# Shaping an antibody against an IS200-like transposase domain

Our target is a transposase IS200-like domain-containing protein from the DPANN group: MVSMSFEEIKTDARYNWQHVYFVSKKRRRVFLKEKTRAACKAAFEDAAQRFGFEIRELGFGGDYTHVHIMLNVPSRFSMQQTIQIFKSHSASKIFELIPNFLKMYPDREFWSGWRYYGSVGPMTEQVVKEYIRRQDVSQKKLPEFT

Our starting binder is an antibody Fv: VH: DVQLQESGPSLVKPSQTLSLTCSVTGDSVTSNNWSWIRKFPGNRLEYMGYVTKAGFTSYNPSLKSRISITRDTSKNQYYLDLNSVTTEDTATYYCANGGGNYWGQGTLVTVSA VL: DIVLTQSPATLSVTPGNSVSLSCRASQSLMGALHWYQQKSHESPRLLIKAVDTRASGIPSRFSGSGSGTDFTLSINSVETEDFGMYFCQQAYSNPITFGGGTKLEIK

This is the structural model for those sequences.
């Protein structure tokens, strides 16, 4: 039987998970179309492969303006650097994959300046993972108004 | 374990289309990004392009008018088509996943009259 | 296109000695720099991803370092199985490009 000290837990890569979400520029409902959601997934997965990050879960908000991801972030990167990498690389890749977005965003800014992230522990990982899955519009019907 | 295997002709005539197949085992062709890379005589590597999990393609601009990368989920394969080949397209062609962890064994394609 | 310049072009080494291989980029890569080995008659093999992260199954004698535009692959105590070509690859921007390679050969 093996237990981990508090310091070992803090430095274990399995416990360096971040919940991040990104909002489209001007909160446009760009994720209404399946093609756009697929391009965004492809762009984020490509950025993760290029820079050595790992995406555990990815989902889109029910209002079609957000994407939520759970990232394993290598310790060499600050969260500021991580967010900058994901935003800039994914925007470039999305415009490459769907050039028609240049009509909507002629200045090549796909994402708003707003950002959100927070650390995820093993227990909170499970909760965040389930939340992201529930928000993924590609896998479920939209909630009705109540 | 993931395994990749290239197949296709070893000789193609100039102006024809080079068509190669990569067979994927141990993973679904929709579960990864998949790429084609070639090595010219003299050990120069060129990244030709890839197809994403979602089916989008990204091509090296030097090949953009001639290259097509597609996949077939029912056969668990992906493909390279390179149009209008010349002798300068003689190379060893590799299929690989996007992260570069898995490579096929490579197939030499010679373009000659 | 981002140009990667590898030096030296050829490096002769006696097994047991340590070597360093250089890769210089024409612009900053933000850590999207990878190293591949290719032995004769084999496919390329990923050694190091993201500057300094060893790929699965790669011996600890291989290490990577660097930042910005200057990167180094180090092989501590070269073994006879290490002969072959070494390529750096940038994945920061499209097109993805490789360096011209360094040939590691037995002295």
């Amino acid at each position: 039987m093996v237990s981990m000290s508090f310091e070992e837990i803090k430095t274990d890569a399995r416990y360096n998970w971040q919940h991040v979400y990104f909002v489209s520029k001007k909160r446009r409902r760009v994720f209404l179309k399946e093609k756009t959601r697929a391009a965004c997934k492809a762009a984020f997965e490509d950025a993760a492969q290029r820079f050595g990050f790992e995406i555990r879960e990815l989902g889109f908000g029910g209002d079609y303006t957000h994407v939520h991801i759970m990232l394993n972030v290598p310790s060499r990167f600050s969260m500021q650097q991580t967010i900058q990498i994901f935003k800039s690389h994914s925007a470039s890749k999305i415009f490459e994959l769907i050039p028609n977005f240049l009509k909507m965003y002629p200045d090549r800014e796909f994402w708003s300046g707003w950002r959100y992230y927070g650390s995820v522990g093993p227990m909170t990982e499970q909760v965040v993972k389930e939340y992201i899955r529930r928000q993924d519009v590609s896998q479920k019907k939209l909630p009705e108004f109540t | 374990d993931v395994q990749l295997q290239e197949s296709g002709p070893s000789l193609v005539k100039p102006s024809q289309t080079l068509s190669l197949t990569c067979s994927v085992t141990g993973d679904s062709v929709t579960s990864n990004n998949w790429s084609w890379i070639r090595k010219f005589p003299g050990n120069r590597l060129e990244y030709m392009g890839y197809v994403t999990k979602a089916g989008f393609t990204s091509y090296n601009p030097s090949l953009k008018s001639r290259i097509s990368i597609t996949r077939d989920t029912s056969k668990n394969q992906y493909y390279l088509d390179l149009n209008s080949v010349t002798t300068e397209d003689t190379a060893t062609y590799y299929c690989a996943n996007g992260g570069g962890n898995y490579w096929g064994q490579g197939t030499l394609v010679t373009v000659s009259a | 296109d981002i140009v990667l310049t590898q030096s030296p072009a050829t490096l002769s080494v006696t097994p047991g000695n340590s070597v360093s291989l250089s890769c210089r980029a024409s612009q900053s890569l933000m850590g999207a720099l990878h190293w591949y080995q290719q032995k004769s008659h084999e496919s390329p093999r990923l050694l190091i991803k993201a500057v300094d992260t060893r790929a699965s199954g790669i011996p600890s004698r291989f290490s990577g370092s660097g930042s910005g535009t200057d990167f180094t692959l180090s092989i501590n105590s070269v073994e006879t199985e290490d002969f072959g070509m070494y390529f750096c690859q940038q994945a920061y921007s499209n097109p993805i490009t490789f360096g011209g390679g360094t040939k590691l050969e037995i002295k």

The structures and binding effects we'll discuss are all computed rather than measured, so they may be mistaken. Numbering runs sequentially along each chain. Antibody residues are called heavy-chain or light-chain, and residues without either label belong to the target.

The site is mostly helical. In the starting model, the light chain gathers around Arg50 and Phe51 and reaches a loop at Arg76. The heavy chain's CDR-H2 covers a nonpolar patch including Ala38, Ala39, Ala42 and Leu97, and hydrogen-bonds to Lys93 and Glu96. Each design is made from the best one so far, which we'll call the template.

## The light chain around Phe51

Relative to the template, light-chain Tyr92Phe makes the predicted interaction neither stronger nor weaker. This CDR-L3 residue rests against Phe51 with or without its hydroxyl, which suggests the ring is enough for that contact. We keep the tyrosine.

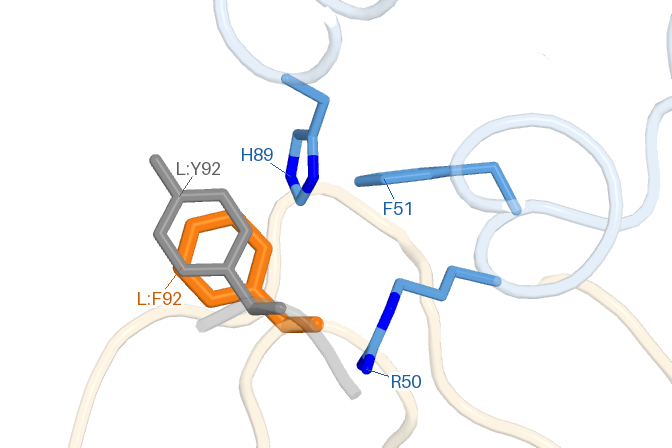
Light-chain Tyr92Phe, with the old side chain in gray, the new one in orange, and target Arg50, Phe51 and His89 in blue. Only one of the repeated predictions is pictured each time, with dashes for its possible hydrogen bonds; a bond that most other predictions lack is treated as absent in the text.

A note on light-chain Ala32Val: predicted binding goes down sharply. The alanine, in CDR-L1, also lies against Phe51. With valine, the antibody cannot be placed reliably, so we have no new contacts to read. Perhaps a branched side chain needs more room than there is. Alanine stays.

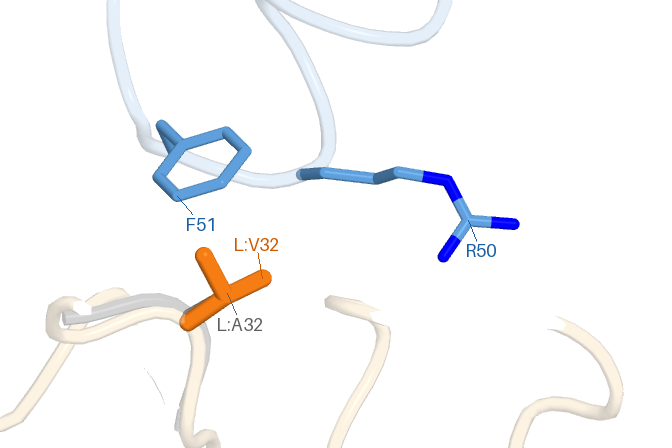
Light-chain Ala32Val, overlaid on the template's pose, with target Arg50 and Phe51.

## Around Lys93 and Arg50

Let's talk about heavy-chain Ser58Tyr. It leaves modelled binding about where it was. In CDR-H2, the serine's hydrogen bond to Glu96 gives way to a ring leaning on Lys93, while heavy-chain Tyr50 and light-chain Asn94 gain hydrogen bonds to Arg50. It looks like an even trade, and the template stands.

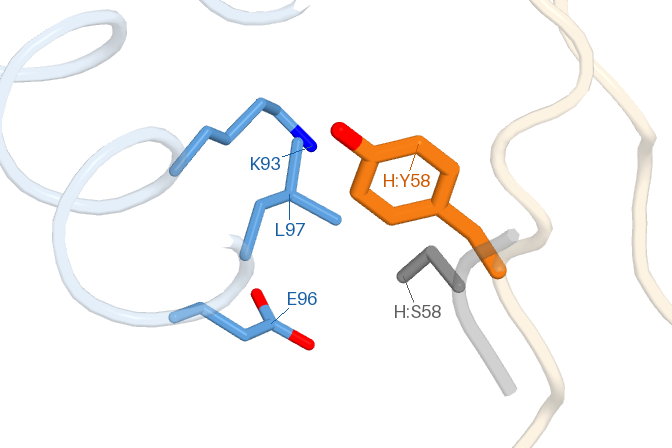
Heavy-chain Ser58Tyr with target Lys93, Glu96 and Leu97.

For light-chain Ile96Leu, the predicted effect on binding is unfavorable. The isoleucine in CDR-L3 sits snugly against Arg50, whereas leucine only grazes it. The two are the same size, so the position of the branch probably matters. A new hydrogen bond from the backbone of light-chain Tyr92 to Arg50 apparently fails to compensate, and we keep isoleucine.

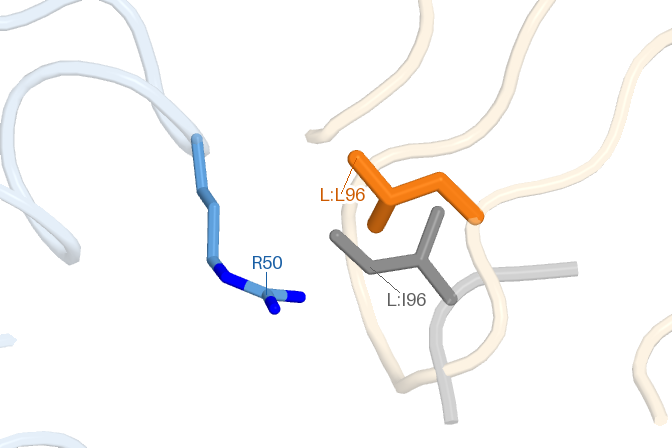
Light-chain Ile96Leu with target Arg50.

Compared with the template, heavy-chain Thr52Tyr makes the computed interaction stronger. Threonine at this CDR-H2 position touches Ala42. Tyrosine keeps that contact and extends to Asp46 and Lys93, and light-chain Asn94 picks up a hydrogen bond to Arg50. The ring plausibly fills space between the target's helices, with a polar tip suited to charged neighbors. This design becomes the template.

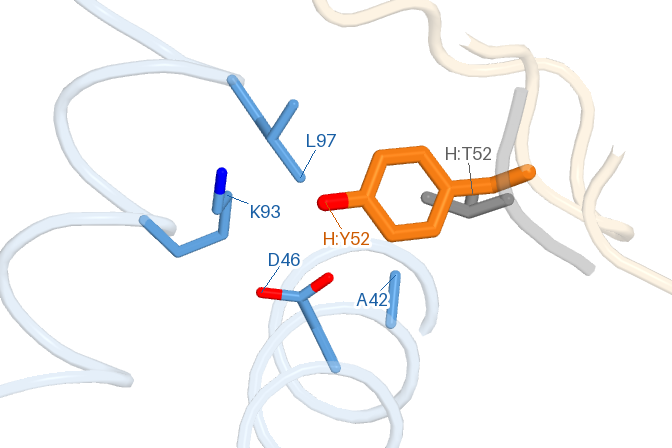
Heavy-chain Thr52Tyr among target Ala42, Asp46, Lys93 and Leu97.

A word on heavy-chain Ser58Lys: expected binding falls steeply. Serine hydrogen-bonds to Glu96, and you might imagine lysine pairing with that acid, but no dependable arrangement of the complex emerges. Since tyrosine was tolerated on the earlier template, neither bulk nor the lost bond seems a sufficient explanation. Repulsion from nearby Lys93 is a reasonable guess. Serine remains.

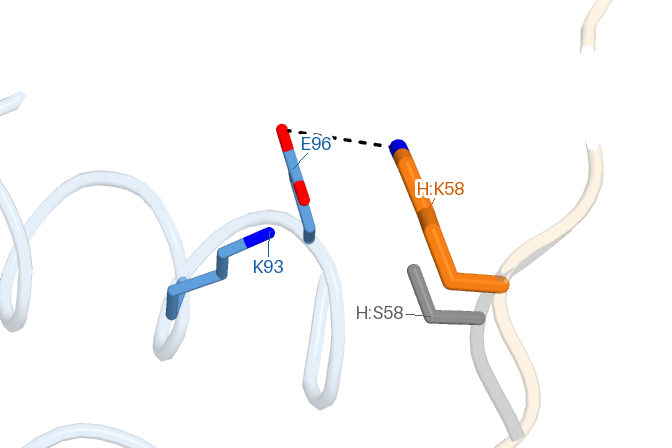
Heavy-chain Ser58Lys with target Lys93 and Glu96.

## From Gln49 to the Arg76 loop

Let's turn to heavy-chain Gly99Glu. It is predicted to help binding. The glycine, in CDR-H3, makes a backbone hydrogen bond to Gln49, while glutamate lies against that residue instead. Elsewhere, light-chain Met30 settles back onto Phe51, but light-chain His34 and light-chain Asn94 lose hydrogen bonds to Arg50. Added packing may help, though these mixed changes don't clearly explain the gain. We carry the glutamate forward.

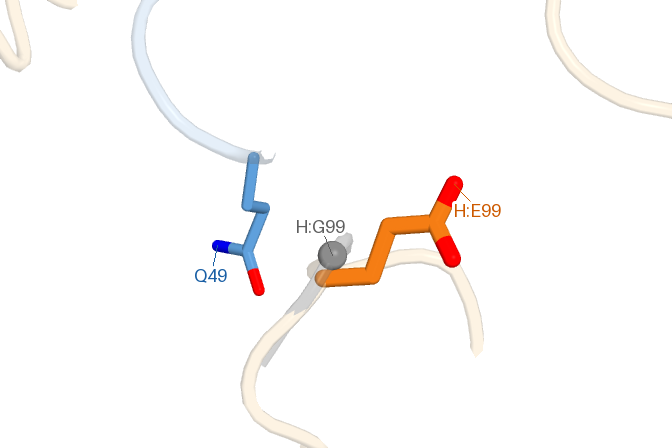
Heavy-chain Gly99Glu with target Gln49.

For light-chain Tyr92Phe on this newer template, the computed effect is neutral. Either ring meets Phe51, so the hydroxyl again seems dispensable. The template keeps its tyrosine.

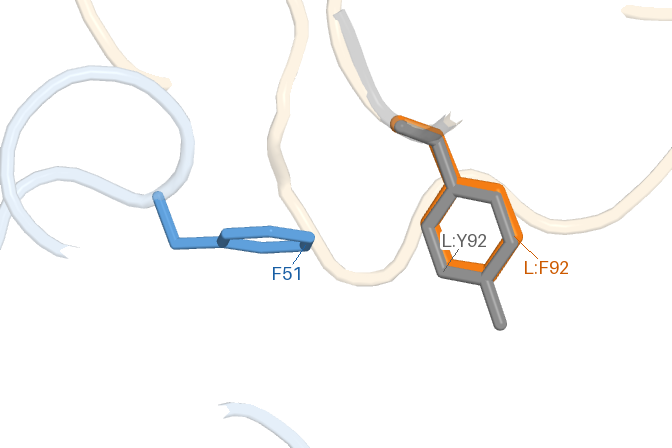
Light-chain Tyr92Phe with target Phe51.

Against the template, light-chain Gly31Glu makes the predicted interaction much weaker. This CDR-L1 glycine just brushes Arg50 and Arg76. Glutamate might seem a natural partner for them, yet it ends up against Phe77. Light-chain Asn94 regains its bond to Arg50, but light-chain Met30 leaves Phe51, and light-chain Ala50 loses its backbone hydrogen bond to Arg76. The added side chain probably unseats its neighbors, and we stay with glycine.

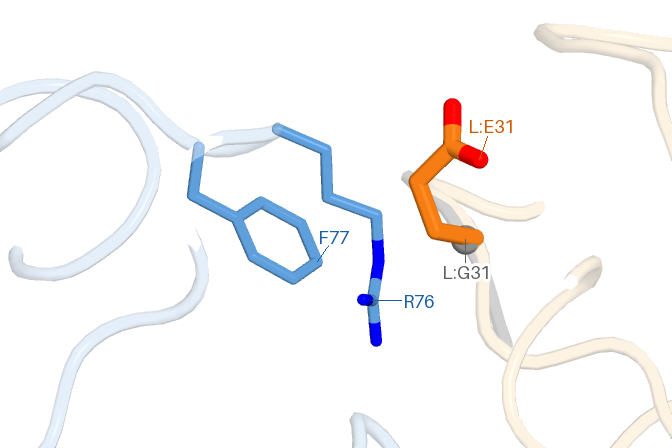
Light-chain Gly31Glu with target Arg76 and Phe77.

A note on light-chain Ala50Ile: modelled binding drops a long way. In CDR-L2, the backbone hydrogen bond to Arg76 is replaced by packing against Phe51, Gly52 and Arg76. Heavy-chain Tyr52 gains packing and a hydrogen bond with Lys93, and light-chain Asn94 bonds to Arg50, but light-chain Met30 again comes off Phe51. New contacts evidently don't guarantee a better fit, and crowding may be the cost here. We keep alanine.

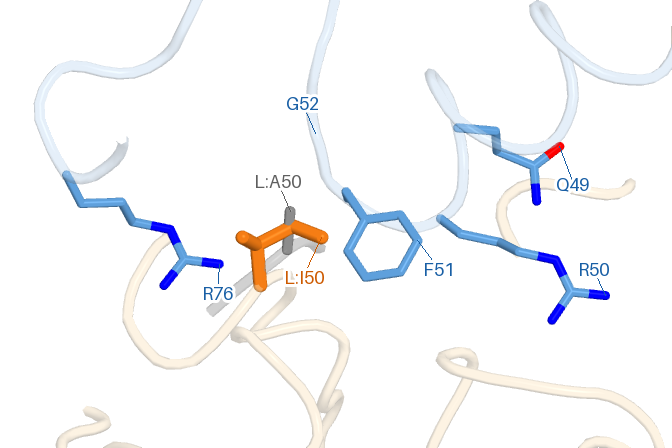
Light-chain Ala50Ile with target Gln49, Arg50, Phe51, Gly52 and Arg76.

## The heavy-chain loops and their surroundings

Let's talk about heavy-chain Tyr59Phe/Gly98Arg together with light-chain Asp52Ser. The combination helps predicted binding. In CDR-H3, the glycine hardly reaches Gln49. Arginine lies along it, bonds to it through the backbone, and forms a salt bridge with Asp46, although it also brings positive charge close to Arg50. Heavy-chain position 59, in CDR-H2, only skims Glu96 with either ring. In CDR-L2, the aspartate's salt bridge to Arg76 disappears, and serine finds no lasting contact.

The target's C-terminal tail also joins in. Heavy-chain Ala54 makes a backbone-to-backbone hydrogen bond with Phe145, heavy-chain Phe56 presses against that same residue, and heavy-chain Arg71, in the framework, pairs with Glu144. Meanwhile, heavy-chain Tyr52 lets go of Asp46, and heavy-chain Lys53 loses its salt bridge to Glu45. It's tempting to credit the new arginine, but no design isolates it. All three substitutions enter the template.

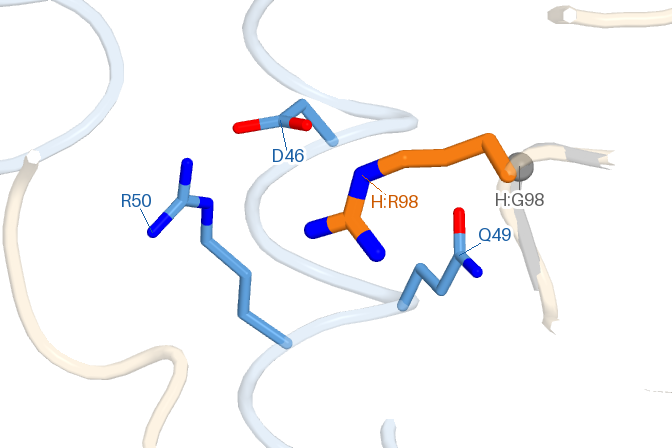
Heavy-chain Gly98Arg with target Asp46, Gln49 and Arg50.

For heavy-chain Phe56Val, the expected effect on binding is strongly unfavorable. This CDR-H2 phenylalanine spans Lys35, Ala38, Ala39, Leu97 and Phe145, and its backbone bonds to that of Phe145. Valine retains only Leu97, and the tail's links to heavy-chain Ala54 and heavy-chain Arg71 vanish too. The broad ring seems to tie the helical patch and the tail together, and it stays.

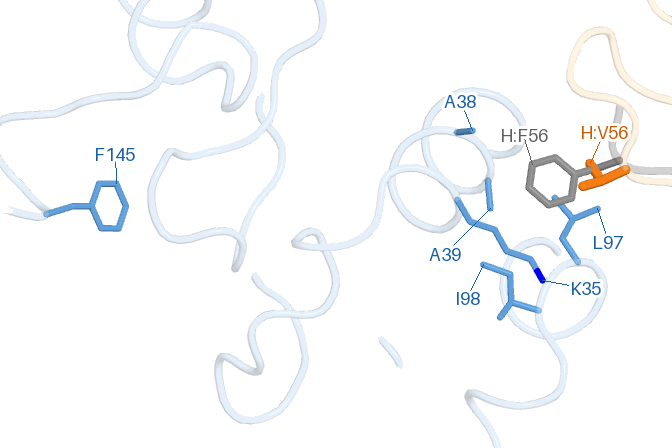
Heavy-chain Phe56Val with target Lys35, Ala38, Ala39, Leu97, Ile98 and Phe145.

Relative to the template, heavy-chain Phe59Arg leaves the computed interaction about as strong. Both side chains make only glancing contact with Glu96, and arginine forms no salt bridge. The position is probably too peripheral to matter much, and the template is unchanged.

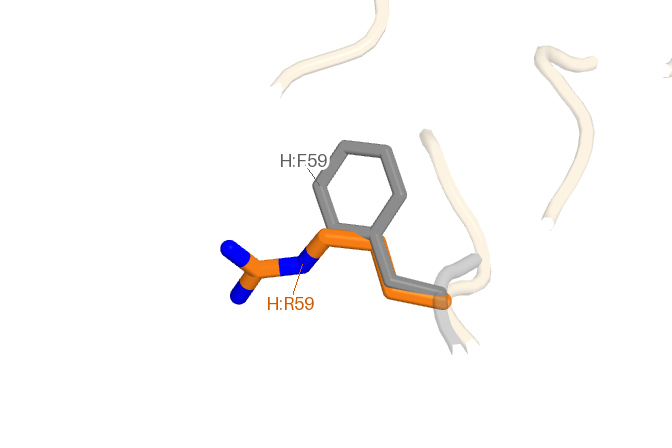
Heavy-chain Phe59Arg, with no target residue near enough to be drawn.

A word on heavy-chain Gly55Leu: predicted binding goes down. The glycine in CDR-H2 lightly touches Glu144, Phe145 and Thr146, whereas leucine has no consistent partner. The tail also loses its contacts with heavy-chain positions 54, 56 and 71. Glycine's small size or backbone freedom may be what lets the tail approach, and we retain it.

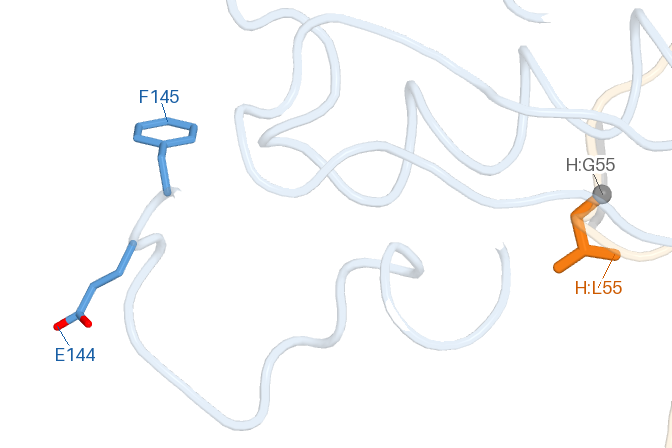
Heavy-chain Gly55Leu with target Glu144 and Phe145.

## The interface as a whole

The best design carries heavy-chain Thr52Tyr/Tyr59Phe/Gly98Arg/Gly99Glu and light-chain Asp52Ser. It is predicted to bind far better than the starting antibody, and its interface is modelled with confidence.

Here is its sequence: VH: DVQLQESGPSLVKPSQTLSLTCSVTGDSVTSNNWSWIRKFPGNRLEYMGYVYKAGFTSFNPSLKSRISITRDTSKNQYYLDLNSVTTEDTATYYCANREGNYWGQGTLVTVSA VL: DIVLTQSPATLSVTPGNSVSLSCRASQSLMGALHWYQQKSHESPRLLIKAVSTRASGIPSRFSGSGSGTDFTLSINSVETEDFGMYFCQQAYSNPITFGGGTKLEIK

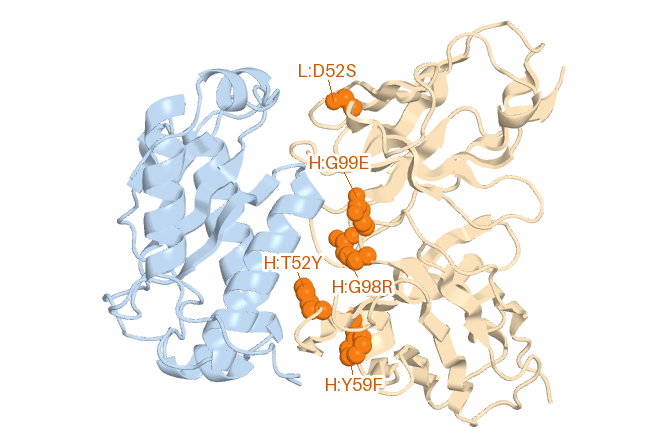
The whole final complex, with the target in pale blue, the binder in pale orange, and side chains that differ from the start as orange spheres.

So what does this target want? On the heavy chain, the predictions favor aromatic rings over the nonpolar patch: tyrosine at 52 against Ala42 and Leu97, and phenylalanine at 56 reaching from the helices to Phe145, with glycine beside it at 55. Heavy-chain Tyr50 and heavy-chain Ser58 supply hydrogen bonds to the charged residues nearby. In CDR-H3, the predictions favor glutamate at 99 and, as part of a combination, arginine at 98 facing Asp46.

On the light chain, they favor preserving the fit around Arg50, Phe51 and Arg76. That means glycine at 31, alanine at 32 and 50, either tyrosine or phenylalanine at 92, and isoleucine rather than leucine at 96, with light-chain Met30 left resting on Phe51.

They argue against enlarging those small light-chain residues, putting lysine at heavy-chain 58, adding bulk at heavy-chain 55, or giving up the ring at heavy-chain 56.